The target was the ATP10 protein from an unclassified Methanoculleus, or possibly one domain of it, and the binder was an 80-residue helical minibinder.

Target sequence: MEGIRFPAITASSLESTDVTLPDAVRGKVALIVIAFERAAQRQIDSWVEPFEAKFKNNPGVVVYEVPMIDSGVWRMMRGMIDAGMRAGIPERRHVFVMTYYESSGPYREALGMDDRSRAYLFLLDREGTIRWSASGYASPEQSRALIETASSLLAPVAASP

Starting binder sequence: DDDDDDDDDESEVEMEVMPFAKELKPLFKYLSKHGGDEEVMEALEEFLEEARQNVHNERAKRAFDEALFLIEFRRRYKRR

Here is the predicted structure of the unmutated complex.
């Protein structure tokens, strides 16, 4: 899984625009967060809060959150659900929240997401290649490793040869 | 779409979930106007948790787990 290109996934963001990963994050270091169940929320927080604290002022780093909702009942109601989410989520975050209202099966297979109770995290380099991944809660050591890896991917390789 | 449009395999799940989903519409409408209302958020969670316990199909339970996730996800960003 590390070393592969992140699979193309398109969903409507809370800005009501289609976002296609990894294309939308090309040129940036991106942390992609995928989850399915409420049990994952504190897991997400354990990774994202320290990461954003480190990188909040760096425009070269982004975090995208992709809730995956398989049930067709919610897809039929997605306009109403997204309106409620927009009302509760700061506008600056809307483009970075892209709820996926289709079958998650292909992505669960491609990305090895076998436990719906876990949050899954993928760190992409500027070309959209997965350079690091994890699931579940972040230990302090794991959080530090994520941040160090993201920092190394930001380091300019742009010294001209 | 081949992802379920002409396949009613989800119809059993829909039939178990839809009565509760119908009651959710007014709550979502309130939330779109009153973002961050903690009392409404708690009532919505309690309703979804009760609904989850009253359905038998595991995929129907999953539907409520998904809705509970979106509520908790939104709540993380709450502001008034």

The site combined a largely nonpolar stretch of the target, running through W74, M77, M80, M85 and I89, with a more polar region around E37, R38, Q41 and D45. The starting binder laid its first and third helices across this surface, while its second reached R38. All structures and binding outcomes described here were computed, not measured.

The first step, D65→G in the binder's third helix, left predicted affinity about the same. D65 had rested against the target's E37, placing two negative charges close together, and glycine made no steady contact. Any relief from repulsion may have been offset by lost packing or by glycine's poor fit in a helix. The starting design was retained.

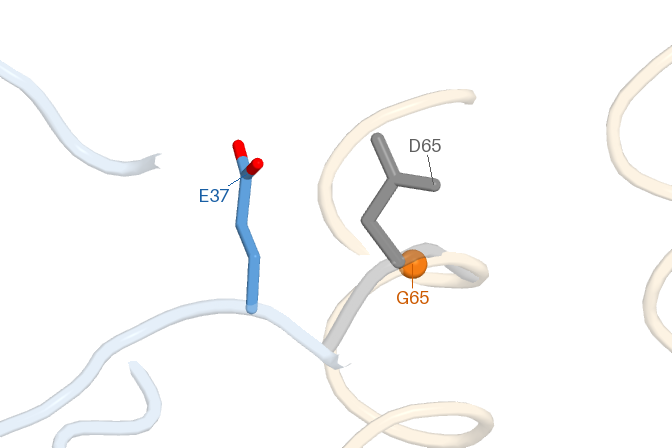
D65→G near the target's E37, with the old side chain in gray, the new one in orange and target residues in blue. Throughout, dashed lines are the polar contacts of just the one model drawn; the text follows the consensus of the predictions, so the two can differ.

With R74→L, also in the third helix, predicted affinity increased. The arginine had hydrogen-bonded to the backbone of the target's G84 and lain against M85 and G88. Leucine gave up that bond and settled on G88 and I89, while the binder's L31 gained contact with G84. A compact nonpolar side chain probably suited this uncharged patch better than a long, charged one. This became the best design so far.

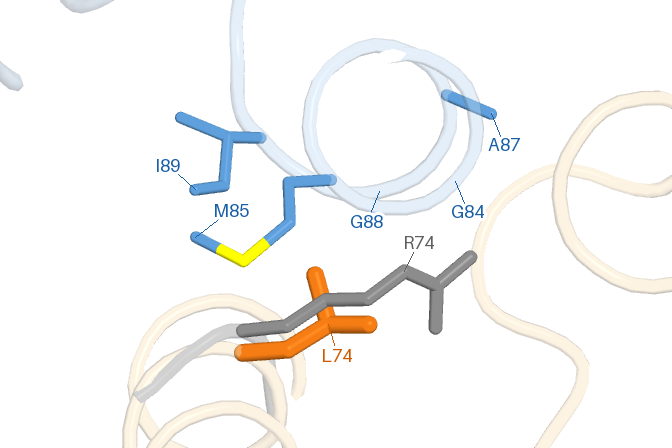
R74→L beside the target's G84, M85, G88 and I89.

The pair S32→E/F64→M ranked about level with the best design so far. In the first helix, glutamate touched the target's A83 just as serine had. In the third, methionine only grazed the target's W74, against which phenylalanine had packed. That aromatic contact seemed dispensable, although the two replacements could have offset each other. Neither was kept.

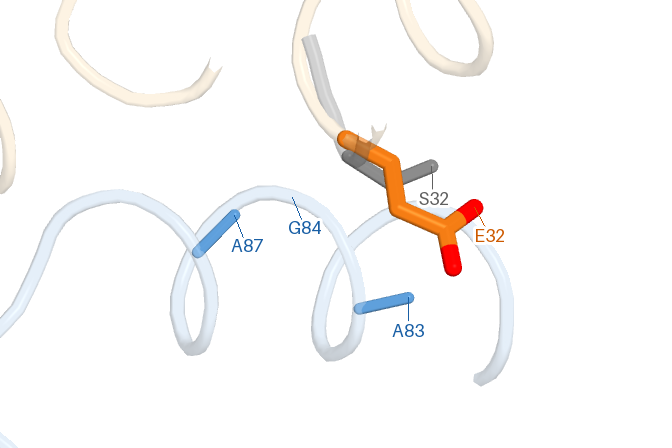
S32→E next to the target's A83, G84 and A87.

Predicted affinity was far lower after A63→L/F69→I, both in the third helix. Leucine preserved the backbone hydrogen bond from position 63 to the target's W74 and added contact with S71, but the binder's E66 lost its hydrogen bonds to that serine. Isoleucine stayed against target residues A35 through R38, exchanging I44 and P67 for Q41 and I69. Crowding near the target's S71 or a poorly fitting branched side chain at binder position 69 could have been responsible. The pair was discarded without either being tried alone.

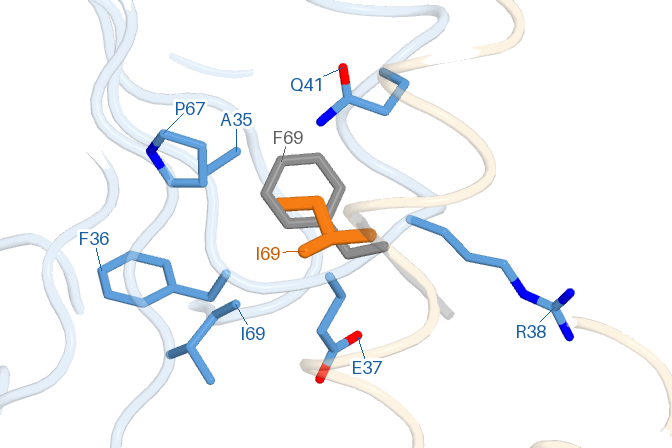
F69→I among the target's A35, F36, E37, R38, Q41, P67 and I69.

S32→M on its own was predicted to weaken binding. Methionine kept the contact with the target's A83 and reached M80 as well, while a distant salt bridge within the binder's R80 and the target's E49 disappeared. The contacts did not clearly explain the decline, but extra nonpolar reach evidently brought no net benefit here. Serine stayed.

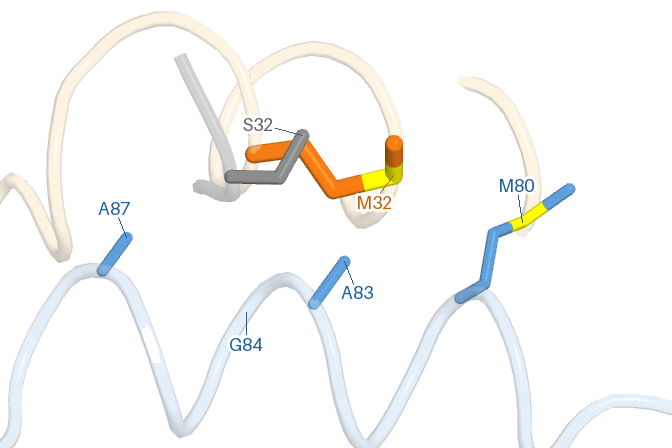
S32→M with the target's M80, A83, G84 and A87.

The next step, S32→H/L68→F, ranked far worse and was dropped. Histidine added a hydrogen bond to the backbone of the target's A83, and phenylalanine lay against the target's R38 as leucine had in the third helix. However, R38 lost its salt bridge with the binder's E45 and its packing with the binder's E72. The larger ring may have disturbed the residues around that arginine, though histidine could also have contributed.

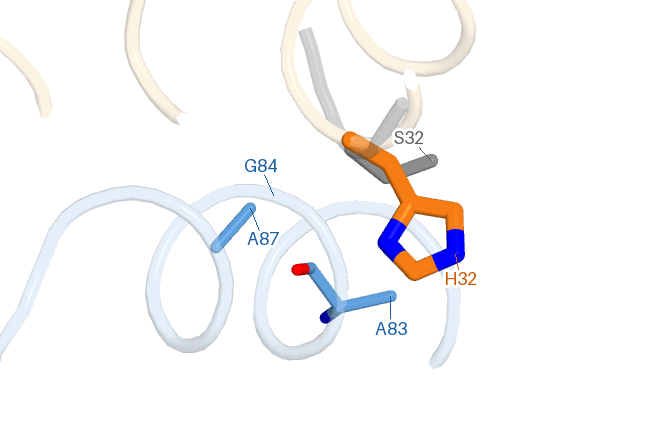
S32→H alongside the target's A83, G84 and A87.

A21→R/L24→P, in the first helix, decreased predicted affinity sharply. Both original residues had packed against the target's W74, and neither replacement held a steady contact. The binder shifted on the target, with its V17, K25 and L31 losing their respective contacts with V73, M80 and G84. Proline tends to disrupt a helix, and arginine is much larger than the alanine it replaced, so either could have unseated this face. Both were rejected.

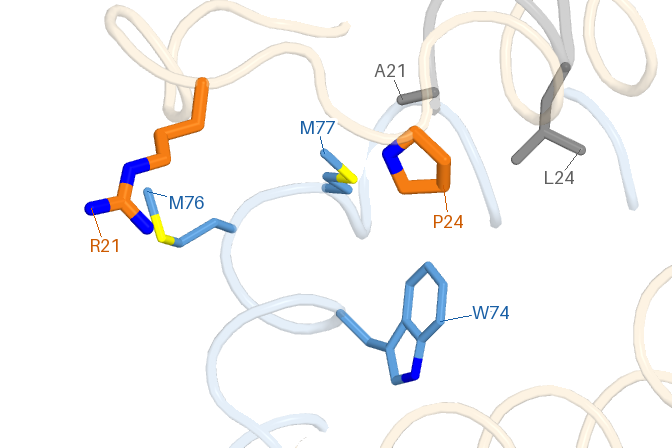
A21→R/L24→P near the target's W74, M76 and M77, with the old binder laid onto the new pose.

Two phenylalanines in the third helix, L68→F/L70→F, gave lower predicted affinity. Position 68 again stayed on the target's R38. Position 70 kept the target's I69 and M85, left P67 and extended to I81, T99 and Y101. Meanwhile, the binder's L31, F64 and L74 lost contact with the target's G84, W74 and I89, respectively, suggesting that the added bulk loosened packing elsewhere. L68→F had appeared in two unfavorable pairs, but its own effect remained unresolved. Both leucines were retained.

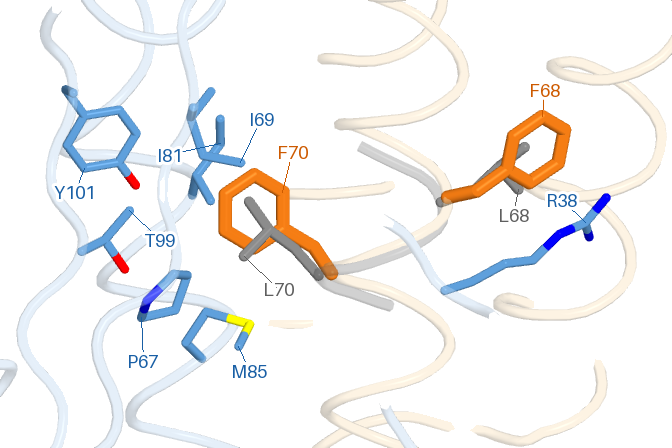
L68→F/L70→F with the target's R38, P67, I69, I81, M85, T99 and Y101.

F69→H made little difference to predicted affinity. Histidine kept the contacts with target residues A35 through R38 and with P67, losing the one with I44. A smaller, more polar ring was thus tolerated, which suggested that this position did not depend on phenylalanine's full nonpolar surface. The best design so far was unchanged.

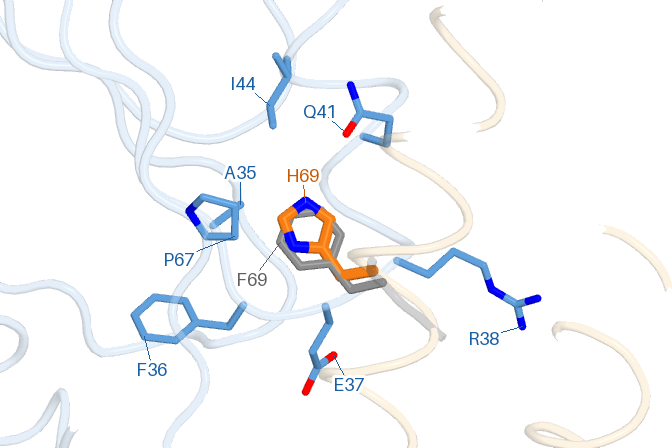
F69→H against the target's A35, F36, E37, R38, I44 and P67.

Reversing a charge in the third helix with E72→K also left the ranking essentially unchanged. Lysine packed against the target's R38 and Q41 as glutamate had. The binder's E45 lost its salt bridge to R38, while its D65 gained a backbone hydrogen bond with that residue. Tolerance of either charge beside an arginine implied that position 72 was not an important electrostatic partner. Glutamate remained.

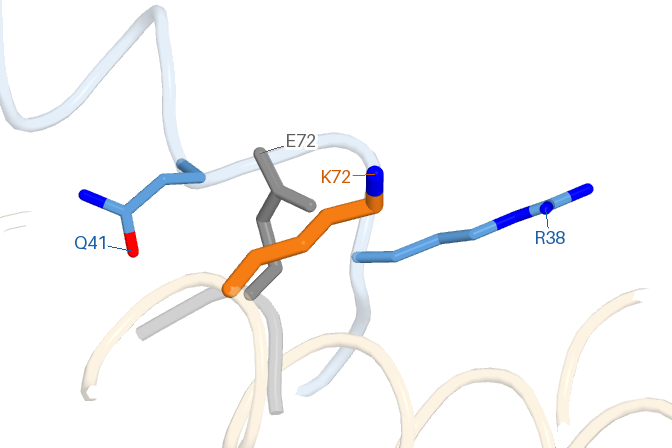
E72→K beside the target's R38 and Q41.

After S32→W, predicted affinity decreased. Despite its size, tryptophan touched only the target's A83, as serine had, and the neighboring binder residue L31 lost contact with G84. Together with the methionine result, this suggested that large nonpolar side chains found no useful pocket at this edge of the site. The replacement was not kept.

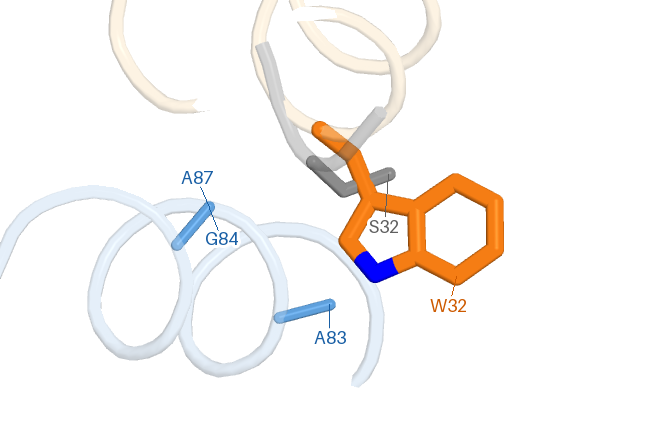
S32→W by the target's A83, G84 and A87.

F69→N was predicted to strengthen binding. Asparagine gave up phenylalanine's contacts with the target's I44 and P67 but stayed against F36, E37 and R38, and it formed hydrogen bonds to Q41 and the backbone of A35. Its small amide probably satisfied polar groups that phenylalanine could only cover. Neither histidine nor isoleucine had made these bonds, so their geometry likely mattered more than polarity alone. N69 joined L74 in the best design so far.

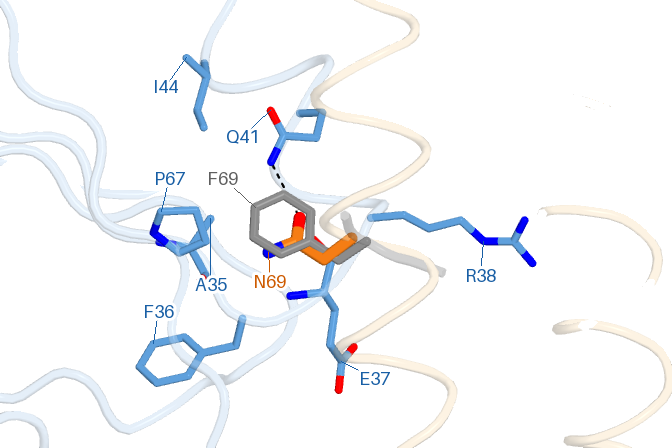
F69→N amid the target's A35, F36, E37, R38 and Q41.

Predicted affinity was higher with F28→L/A67→L. In the first helix, leucine kept phenylalanine's contact with the target's M80 but no longer reached I81. In the third, leucine took over from alanine against the target's W74, and the binder's A63 also came to pack on that ring. Trimming one side chain while enlarging the other may have improved the fit along this nonpolar surface, although their contributions could not be separated. Both were carried forward.

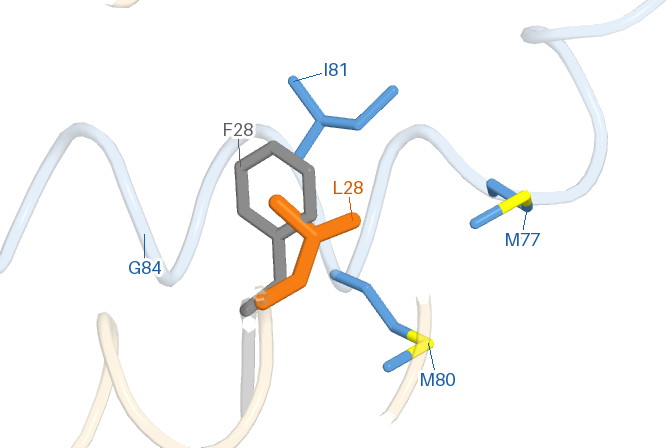
F28→L facing the target's M77, M80, I81 and G84.

The combination G35→F/E66→D ranked far worse, and the binder could no longer be placed on the target with confidence. G35, in a binder loop, had only brushed the target's A87 and G88. E66, in the third helix, had packed against the target's I69 and S71 and hydrogen-bonded to the S71 side chain and the backbones of D70 and S71. The shorter aspartate might have fallen short of these partners, or phenylalanine might have strained a loop that needed glycine's flexibility. Without a reliable pose, both explanations remained tentative, and the pair was set aside.

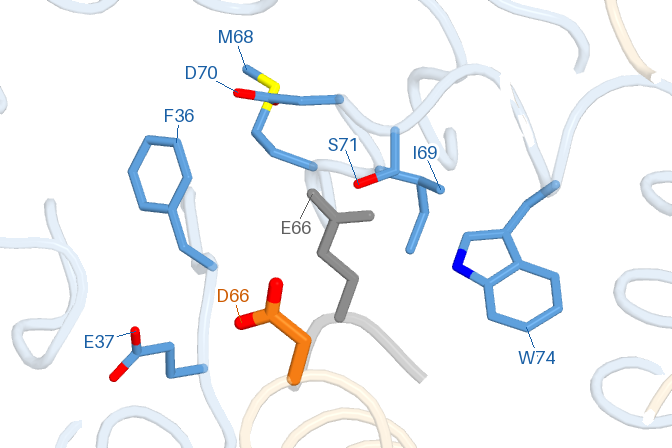
E66→D near the target's I69, D70, S71 and W74, with the variant laid onto the earlier design's pose.

D7→E/E72→A left predicted affinity roughly where it had been. Position 7, in the first helix, had no lasting target contact with either side chain. Alanine at position 72 still touched the target's R38 and Q41, supporting the inference that neither length nor charge mattered much there. These replacements were not adopted.

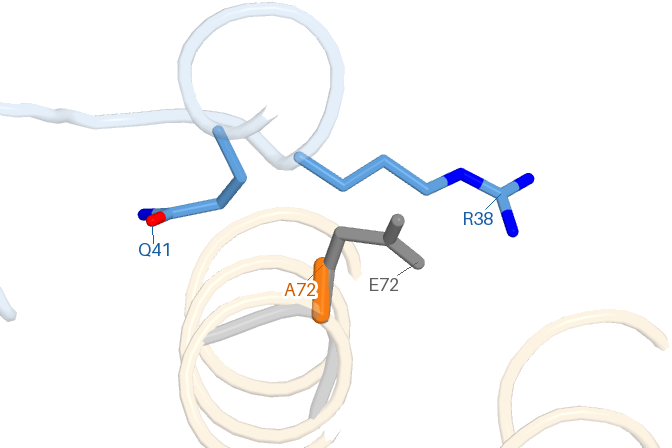
E72→A adjacent to the target's R38 and Q41.

The best design overall carried F28→L/A67→L/F69→N/R74→L. Its predicted affinity was far higher than that of the starting binder, and its interface was modelled with confidence.

Final binder sequence: DDDDDDDDDESEVEMEVMPFAKELKPLLKYLSKHGGDEEVMEALEEFLEEARQNVHNERAKRAFDELLNLIEFLRRYKRR

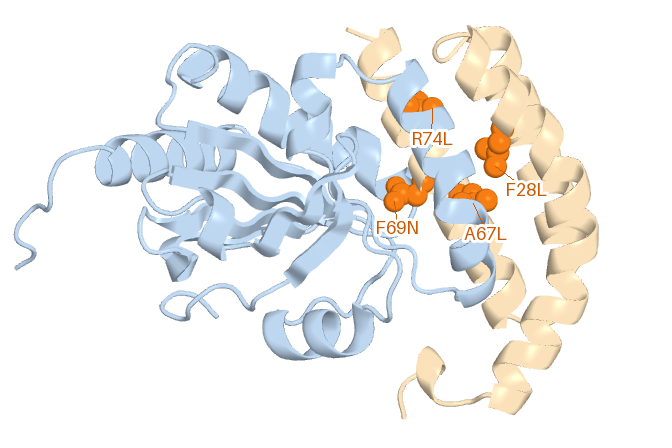
The final complex, with the target in pale blue, the binder in pale orange and side chains that differ from the start as orange spheres.

The predictions favored a binder that covered the target's nonpolar surface with modestly sized side chains. Leucine suited binder position 74, over the target's M85, G88 and I89, and the leucines at 28 and 67 were favored as a pair against M80 and W74. The binder's V17, A21 and L24 also lined W74, while L70 and F73 covered M85, though none of these was varied alone.

On the polar side, the predictions favored asparagine at binder position 69, bonding to the target's A35 backbone and Q41. The final model also kept the binder's E66 bonded to the target's D70–S71 loop, with salt bridges from binder E45 and E49 to target R38 and from binder R76 and R79 to target D45. Position 72 was permissive, as was 65 in its one test.

The predictions argued against large nonpolar residues at binder position 32, where serine sufficed. They also disfavored A21→R/L24→P, A63→L/F69→I, G35→F/E66→D and both pairs containing L68→F, with each warning applying to the combination rather than to either replacement alone.